A small alanine at the start of a helix sits at the heart of this site on the target, a PadR N-terminal domain-containing transcription regulator from Thermaceae. The binder was a helical minibinder of 68 residues. All structures and binding changes here were computed, not measured.

Target sequence: MGVKSEANPKLSTTDWAVLAALLNQPSHGFRIASLFAPEGELGEIWRIQRTQVYRALEHLEARGLIEAVRQEEGDAGPPRTLFVATATGQASVLRWLQTPVTRLRYGRSDLRLKIAFLMRLGYDPMPLLEAQKRVFVEILESLQKQPLEAEGIHLVSVLWRLEMAKASLRFIEQLLGRSVPLAK

Starting binder: MMSEWEKYALRSLLKYLKENGIYSKEAEKVIKKAFKEGVNPVDLAYYMIVKPGEGKKLVKKILKFIKQ

Predicted structure:
């Protein structure tokens, strides 16, 4: 592509989650924080403290992924800032949501968030799940090719990763077999 | 009718095009056509920004997306 792609600082899972909460709609920091509170819609997937939400908003705004569009006076609290995702922010987070994780450990955090947001926003999660299955199959096959005579600390590491790969693949297969419902 | 969100999305997308030197009146026309036909601004932005693009063929790229 002829458009220059600038190197961006890596976004944390919290940054991505907050940006995803702004996909398709403006929102205030307090509403985003409520979404990830223990009682919030996504609190059982990923919990974010209120201060982490506001820090993420600062990081995202500094990177041009969101904009403040107006300030509103609160009745009894601080002023409320309404944020929107920019075109780059929208495109970036939709890409993130649709990109399979490449490491087993992100299968418990980032992957669940991606699935939840795709469902919440009315996007079909099946393409992500199919791509994720292929990644986990490759990881499992790679682990199964390691020497059968692993010993000591190496054995502990190999067995752990092998079982995590198996579990991760079973999780994806369960979701594929149940036709994960879309938000609608 | 364009919602407040859609109006912000249009302005943001046009700003992106201008800042990256790929803006044209033709591109603006087809983007506005896409919004009138109900194309989701997020999907259009994703298609334009994330998918590998052709500089001079931006208008054709957008038109292909609308027709899908």
């Amino acid at each position: 592509m002829g458009v220059k792609s600038e190197a961006n600082p890596k976004l944390s899972t919290t940054d991505w989650a907050v940006l995803a909460a702004l996909l398709n709609q403006p929102s205030h920091g307090f509403r985003i924080a409520s979404l990830f509170a223990p009682e919030g819609e996504l609190g059982e997937i990923w919990r974010i403290q209120r201060t982490q939400v506001y820090r993420a908003l600062e990081h995202l705004e500094a990177r041009g992924l969101i904009e403040a569009v107006r300030q509103e006076e609160g009745d009894a609290g601080p002023p409320r800032t309404l944020f929107v995702a920019t075109a780059t922010g929208q495109a970036s987070v939709l890409r993130w949501l649709q990109t399979p994780v490449t490491r087993l450990r992100y299968g418990r955090s980032d992957l669940r968030l991606k699935i939840a947001f795709l469902m919440r926003l009315g996007y079909d999660p099946m393409p992500l799940l199919e791509a994720q299955k292929r990644v986990f199959v490759e990881i499992l096959e790679s682990l199964q090719k390691q020497p059968l005579e692993a010993e000591g600390i190496h054995l502990v590491s190999v067995l752990w990763r092998l079982e995590m790969a198996k579990a991760s693949l079973r999780f994806i297969e369960q979701l594929l077999g149940r036709s994960v419902p879309l938000a609608k | 009718m364009m919602s407040e969100w859609e109006k912000y999305a249009l302005r943001s997308l046009l700003k992106y095009l201008k800042e990256n030197g790929i803006y044209s009146k033709e591109a603006e026309k087809v983007i506005k056509k896409a919004f009138k036909e109900g194309v989701n601004p997020v999907d259009l932005a994703y298609y334009m920004i994330v998918k590998p693009g052709e500089g001079k063929k931006l208008v054709k790229k957008i038109l292909k997306f609308i027709k899908q």

That alanine, Ala87, lay against the binder's first and third helices. Each design was made from the parent sequence, meaning the best binder predicted so far.

## Design 1: S12Q

With S12Q, the binder was expected to bind far less tightly. In helix 1, its Ser12 had rested on target Thr86 and hydrogen-bonded to the Ala87 backbone. The variant had no reliable placement, suggesting that glutamine was too long for this close approach.

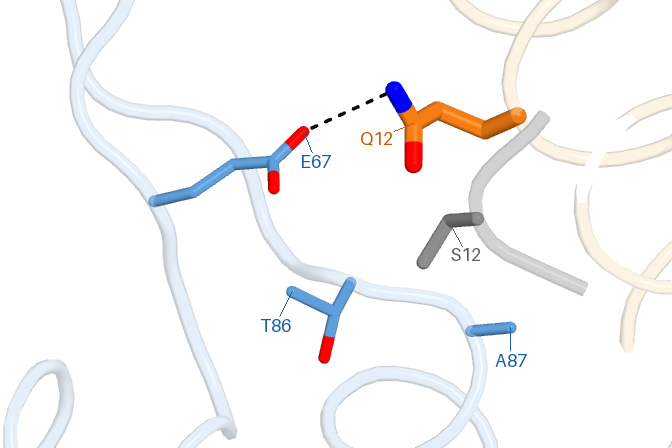
S12Q near target Glu67, Thr86 and Ala87, with the old side chain gray, the new one orange and target residues blue. In every panel, a dashed line is a polar contact in that particular model; the text goes by what most predictions agree on, which may be fewer bonds.

## Design 2: D43I

Mutation D43I decreased predicted affinity relative to the parent sequence. Asp43, in binder helix 3, had both touched and hydrogen-bonded to target Tyr123. Isoleucine kept the contact but could not form the bond, which probably explained the loss.

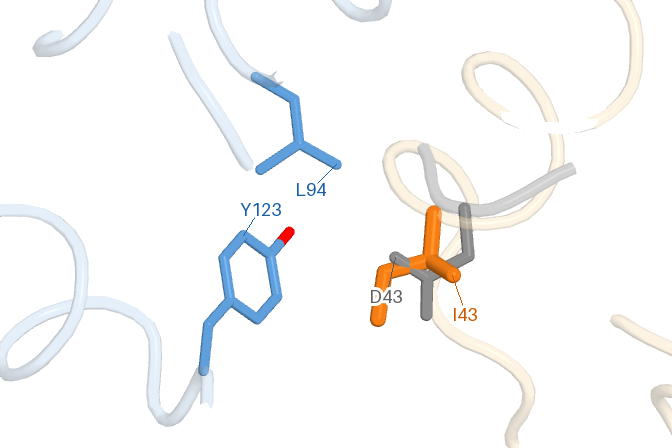
D43I beside target Leu94 and Tyr123.

## Design 3: V50R

Between the parent sequence and V50R, the parent was predicted to bind far better. Binder Val50 had lain against target Ala91 and Arg95. No dependable complex emerged with arginine, perhaps because it brought a long, positive side chain up to another.

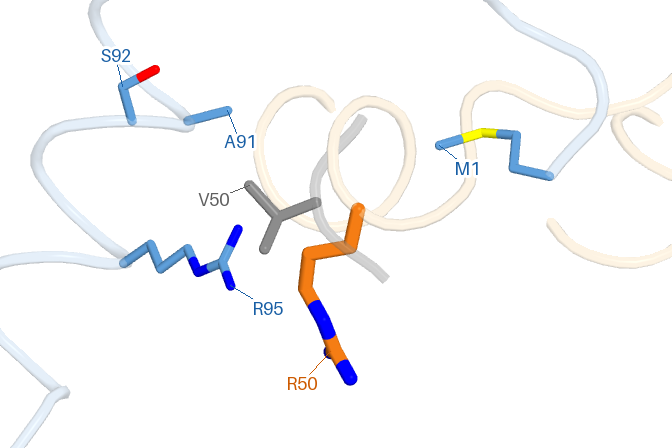
V50R overlaid on the parent's pose, near target Ala91, Ser92 and Arg95.

## Design 4: W5T+A45V+Y46I

For W5T+A45V+Y46I, computed affinity fell steeply. Binder Trp5 had contacted target Asn24, Pro26 and Gln90 and bonded to the Asn24 backbone. In helix 3, Ala45 had met target Ala87, while Tyr46 covered target Ala91, Leu94 and Arg95. Losing aromatic surface or crowding the target helix could explain why the variant found no clear position.

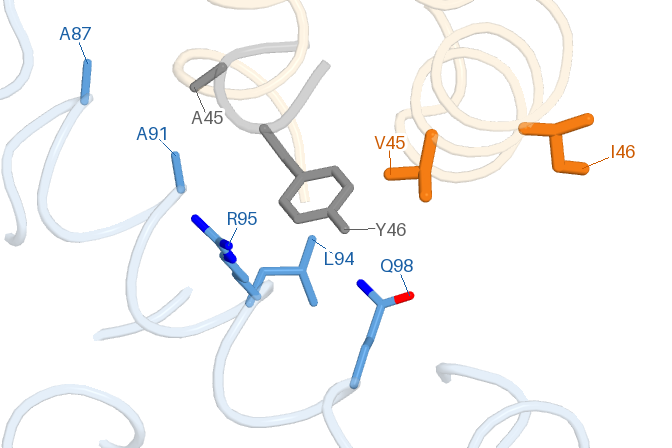
Y46I and A45V on the parent's pose, with target Ala87, Ala91, Leu94 and Arg95.

## Design 5: Y8R

Introduced into the parent sequence, Y8R produced a large predicted loss in binding. Tyr8, in binder helix 1, had leaned on Val69 in a target strand. Arginine left the complex uncertain, plausibly because a charge suited that nonpolar surface poorly.

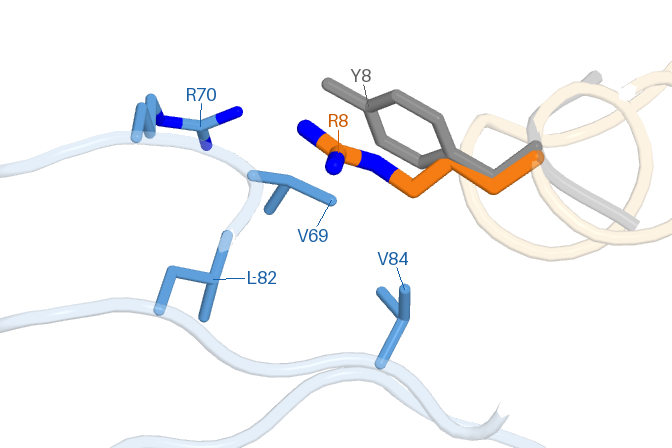
Y8R on the parent's pose, near target Val69, Arg70 and Val84.

## Design 6: Y8R+D43P+Y46T

With Y8R+D43P+Y46T, much weaker binding was expected, and the binder could not be placed reliably. Y8R had already been damaging alone. Proline could not replace the aspartate's bond to target Tyr123, and threonine offered target Leu94 less surface than tyrosine, but their separate costs were unknown.

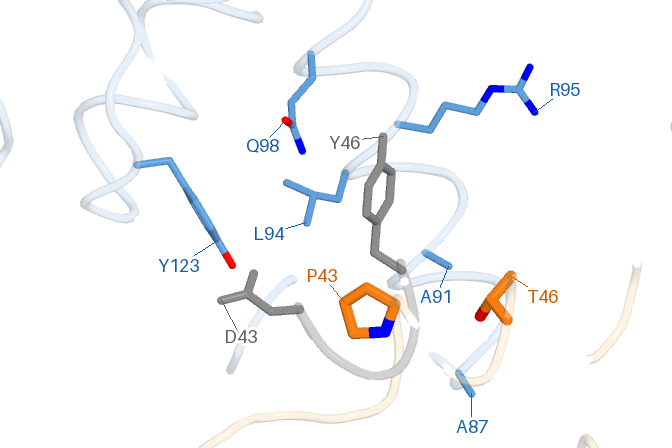
Y46T and D43P on the parent's pose, facing target Ala91, Leu94, Arg95 and Tyr123.

## Design 7: Y8A+Y16M+K51M

Variant Y8A+Y16M+K51M showed sharply decreased predicted affinity and no settled binding mode. Binder Tyr16 had only grazed target Val3 and Thr88, and Lys51, in a binder loop, had no lasting contact. Removing the ring that met target Val69 was therefore the likeliest cause, although it was not isolated.

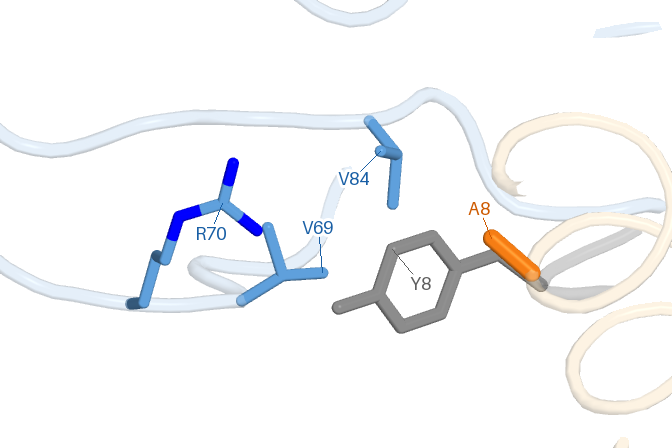
Y8A on the parent's pose, beside target Val69, Arg70 and Val84.

## Design 8: L13I+Y46I+V50A

Of the parent sequence and L13I+Y46I+V50A, the better modelled binder was the parent by a wide margin. Binder Leu13, Tyr46 and Val50 had together covered target Ala87, Ala91, Leu94 and Arg95. Reshaping or shrinking them all may have spoiled the fit along that helix, and no convincing complex remained.

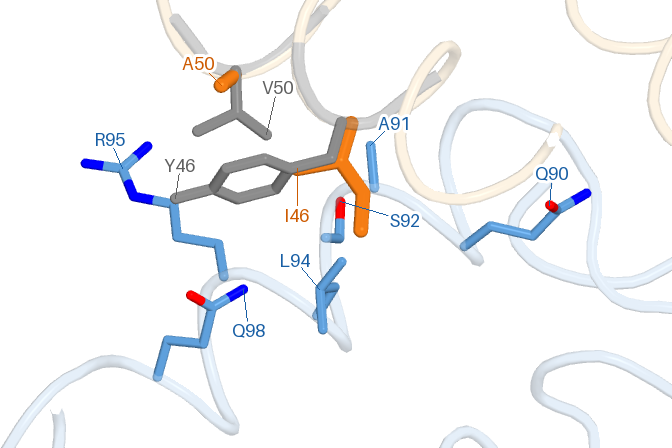
Y46I and V50A on the parent's pose, along target Ala91, Leu94 and Arg95.

## Design 9: S12E+L13F+V59E

For S12E+L13F+V59E, predicted affinity dropped far below the parent's, leaving the binder's position unresolved. Larger side chains at binder positions 12 and 13 may have crowded target Thr86 and Ala87. Val59, in binder helix 4, had no steady partner on the target, though a charge there could have disturbed the fold.

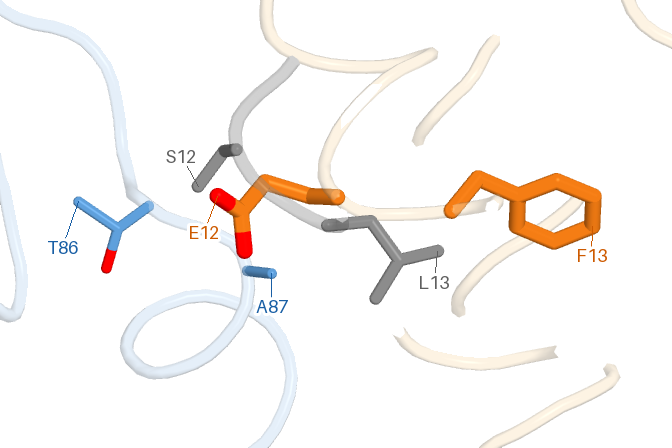
S12E and L13F beside target Thr86 and Ala87.

## Design 10: W5Y+V30A+V50H

Introducing W5Y+V30A+V50H produced a gain in predicted binding. Binder Tyr5 kept the bond to the target's Asn24 backbone, added one to Gln90, and reached Gln25 and Val84. His50 retained valine's contacts while hydrogen-bonding to target Arg95 and the Ala91 backbone. Position 30, in binder helix 2, stayed out of the interface.

Elsewhere, binder Tyr8 gained contact with target Val84, and binder Asn40 bonded to target Asn24. The added polar contacts may have helped, but no mutation could be credited alone. This design became the parent sequence.

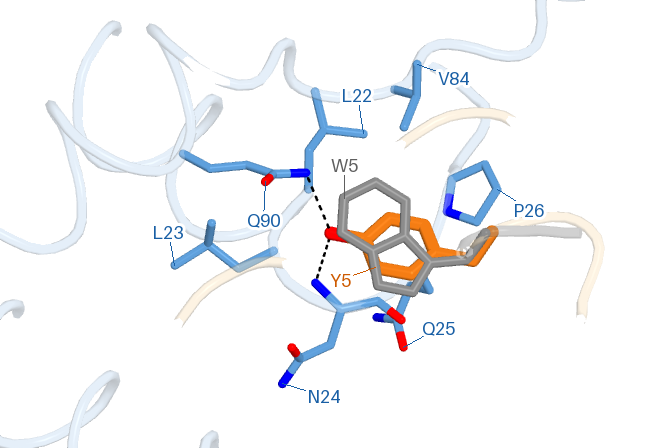
W5Y among target Asn24, Gln25, Pro26, Val84 and Gln90.

## Design 11: S12Q

With S12Q, the new parent was expected to bind much less tightly. Binder Ser12 had nestled against target Thr86 and Ala87, still bonded to the backbone. Glutamine again gave no trustworthy arrangement, supporting the inference that space was limited.

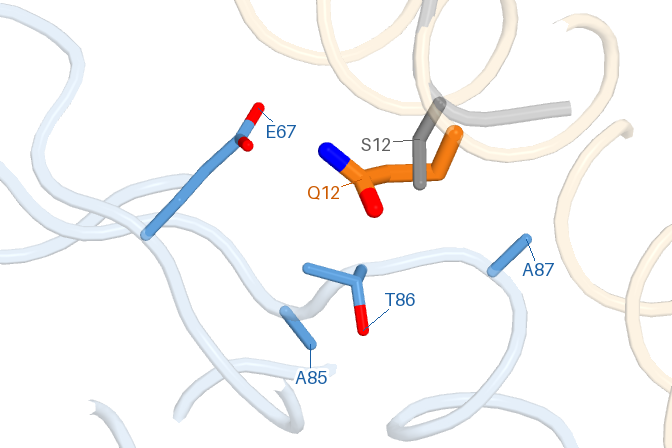
S12Q on the parent's pose, near target Ala85, Thr86 and Ala87.

## Design 12: Y8E

Mutation Y8E greatly decreased computed affinity and left the complex undefined. Binder Tyr8 had covered target Pro26, Val69 and Val84. Since both charges had now fared badly here, the patch seemed to prefer a nonpolar partner.

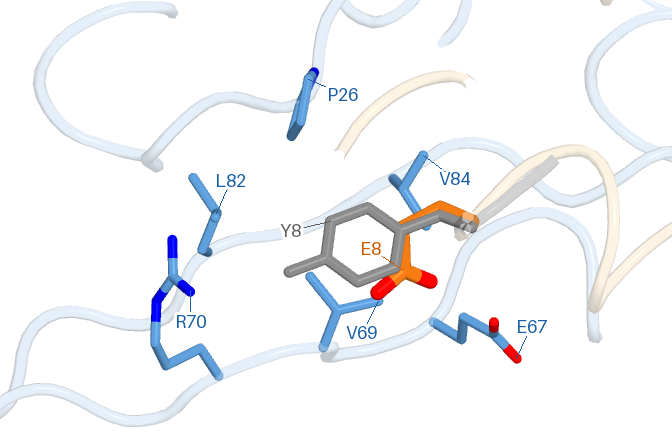
Y8E on the parent's pose, facing target Pro26, Val69 and Val84.

## Design 13: Y5F+Y8Q+N40Q

Between the parent sequence and Y5F+Y8Q+N40Q, predictions strongly favored the parent. Phenylalanine lacked the hydroxyl that let binder Tyr5 bond to target Asn24 and Gln90. The glutamines put a polar group against the target's valines and lengthened the loop residue bonded to its Asn24. Any of these might explain the lack of a reliable fit.

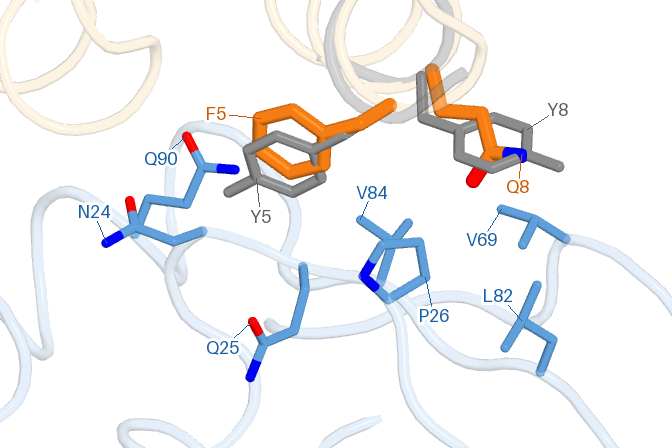
Y5F and Y8Q on the parent's pose, with target Asn24, Val69, Val84 and Gln90.

## Design 14: E4W+Y16Q+I49H

For E4W+Y16Q+I49H, modelled affinity fell heavily, and no clear complex emerged. Binder Glu4 had formed a salt bridge with target Arg70, Ile49 had covered target Ala87 and Ala91, and Tyr16 had only brushed target Thr88. Losing the charge pair and setting a polar ring against the alanines were both plausible causes.

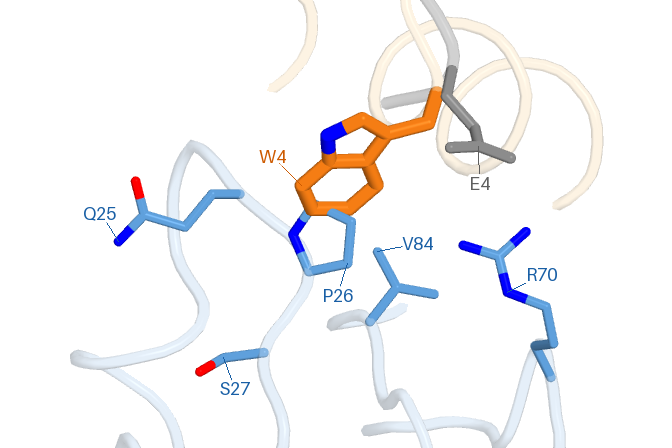
E4W on the parent's pose, near target Pro26, Arg70 and Val84.

## Design 15: V42T

Introduced into the parent sequence, V42T improved predicted binding and was carried forward. In binder helix 3, threonine touched target Leu23, Gln90 and Leu94 just as valine had. It swapped a methyl for a hydroxyl with little change in shape, and the contacts did not explain the gain.

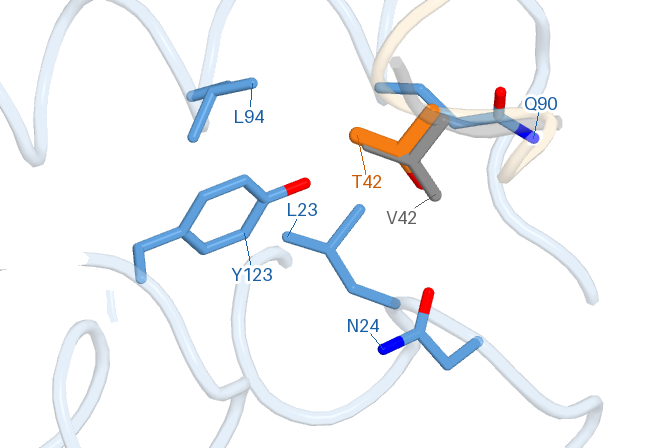
V42T among target Leu23, Asn24, Gln90 and Leu94.

## Design 16: Y8V+A9S+K25E

With Y8V+A9S+K25E, the binder was expected to bind more tightly. Its Tyr8 had contacted target Pro26, Val69 and Val84 and, in this parent, bonded to Arg70. Valine, smaller but nonpolar, sat on target Val84 and Thr86. Binder Ser9 hydrogen-bonded to target Gln90, which alanine had scarcely reached, while position 25 in helix 2 made no lasting contact.

Binder Tyr5 also traded packing against target Pro26 for Leu23 and Gln90, and binder Thr42 gained a bond to target Asn24. The mutations' shares could not be separated, and all entered the parent sequence.

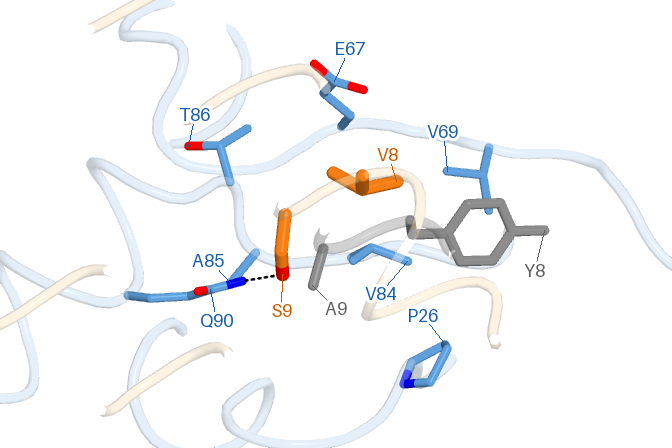
Y8V and A9S near target Val69, Val84, Thr86 and Gln90.

## Design 17: H50S

Variant H50S roughly matched the parent sequence in predicted affinity. Serine only skimmed target Ala91 and Arg95, giving up histidine's packing and hydrogen bonds, so those interactions apparently added little net benefit. The parent was retained.

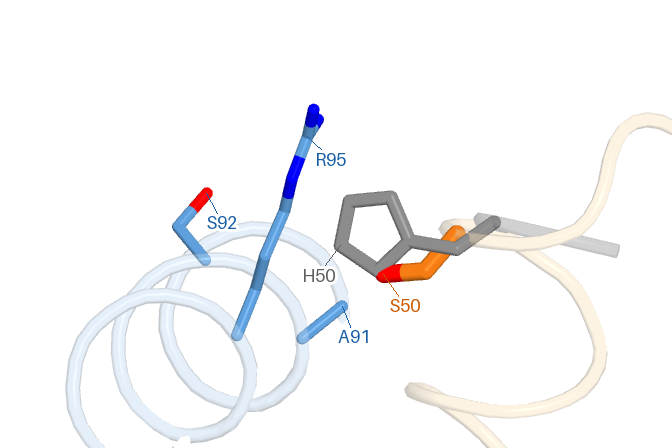
H50S beside target Ala91, Ser92 and Arg95.

## What the predictions favor

The best binder was design 16, carrying W5Y+Y8V+A9S+K25E+V30A+V42T+V50H. It had a confidently modelled interface and was predicted to bind far better than the start.

Final sequence: MMSEYEKVSLRSLLKYLKENGIYSEEAEKAIKKAFKEGVNPTDLAYYMIHKPGEGKKLVKKILKFIKQ

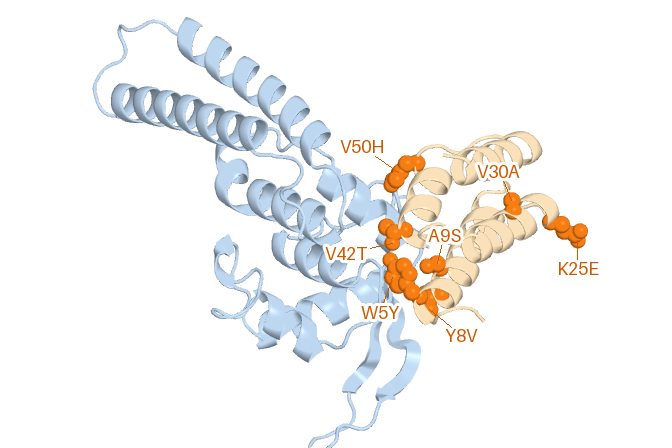
The final complex, with the target pale blue, the binder pale orange and side chains that differ from the start as orange spheres.

In binder helix 1, the predictions favor a small serine at 12 against the target's Ala87 backbone and an uncharged, hydrophobic residue at 8. Tyr5 and Ser9, both bonding to target Gln90, and Glu4, paired with target Arg70, belong to the favored interface too, though none was changed alone.

In helix 3, they favor threonine over valine at 42 and a hydrogen-bonding partner for target Tyr123 at 43. Combined mutations suggest keeping binder Leu13, Ala45, Tyr46 and Ile49 as a largely nonpolar face against the target helix, while position 50 accepts histidine or serine. The changes to avoid are bulk at 12, either charge at 8 and arginine at 50.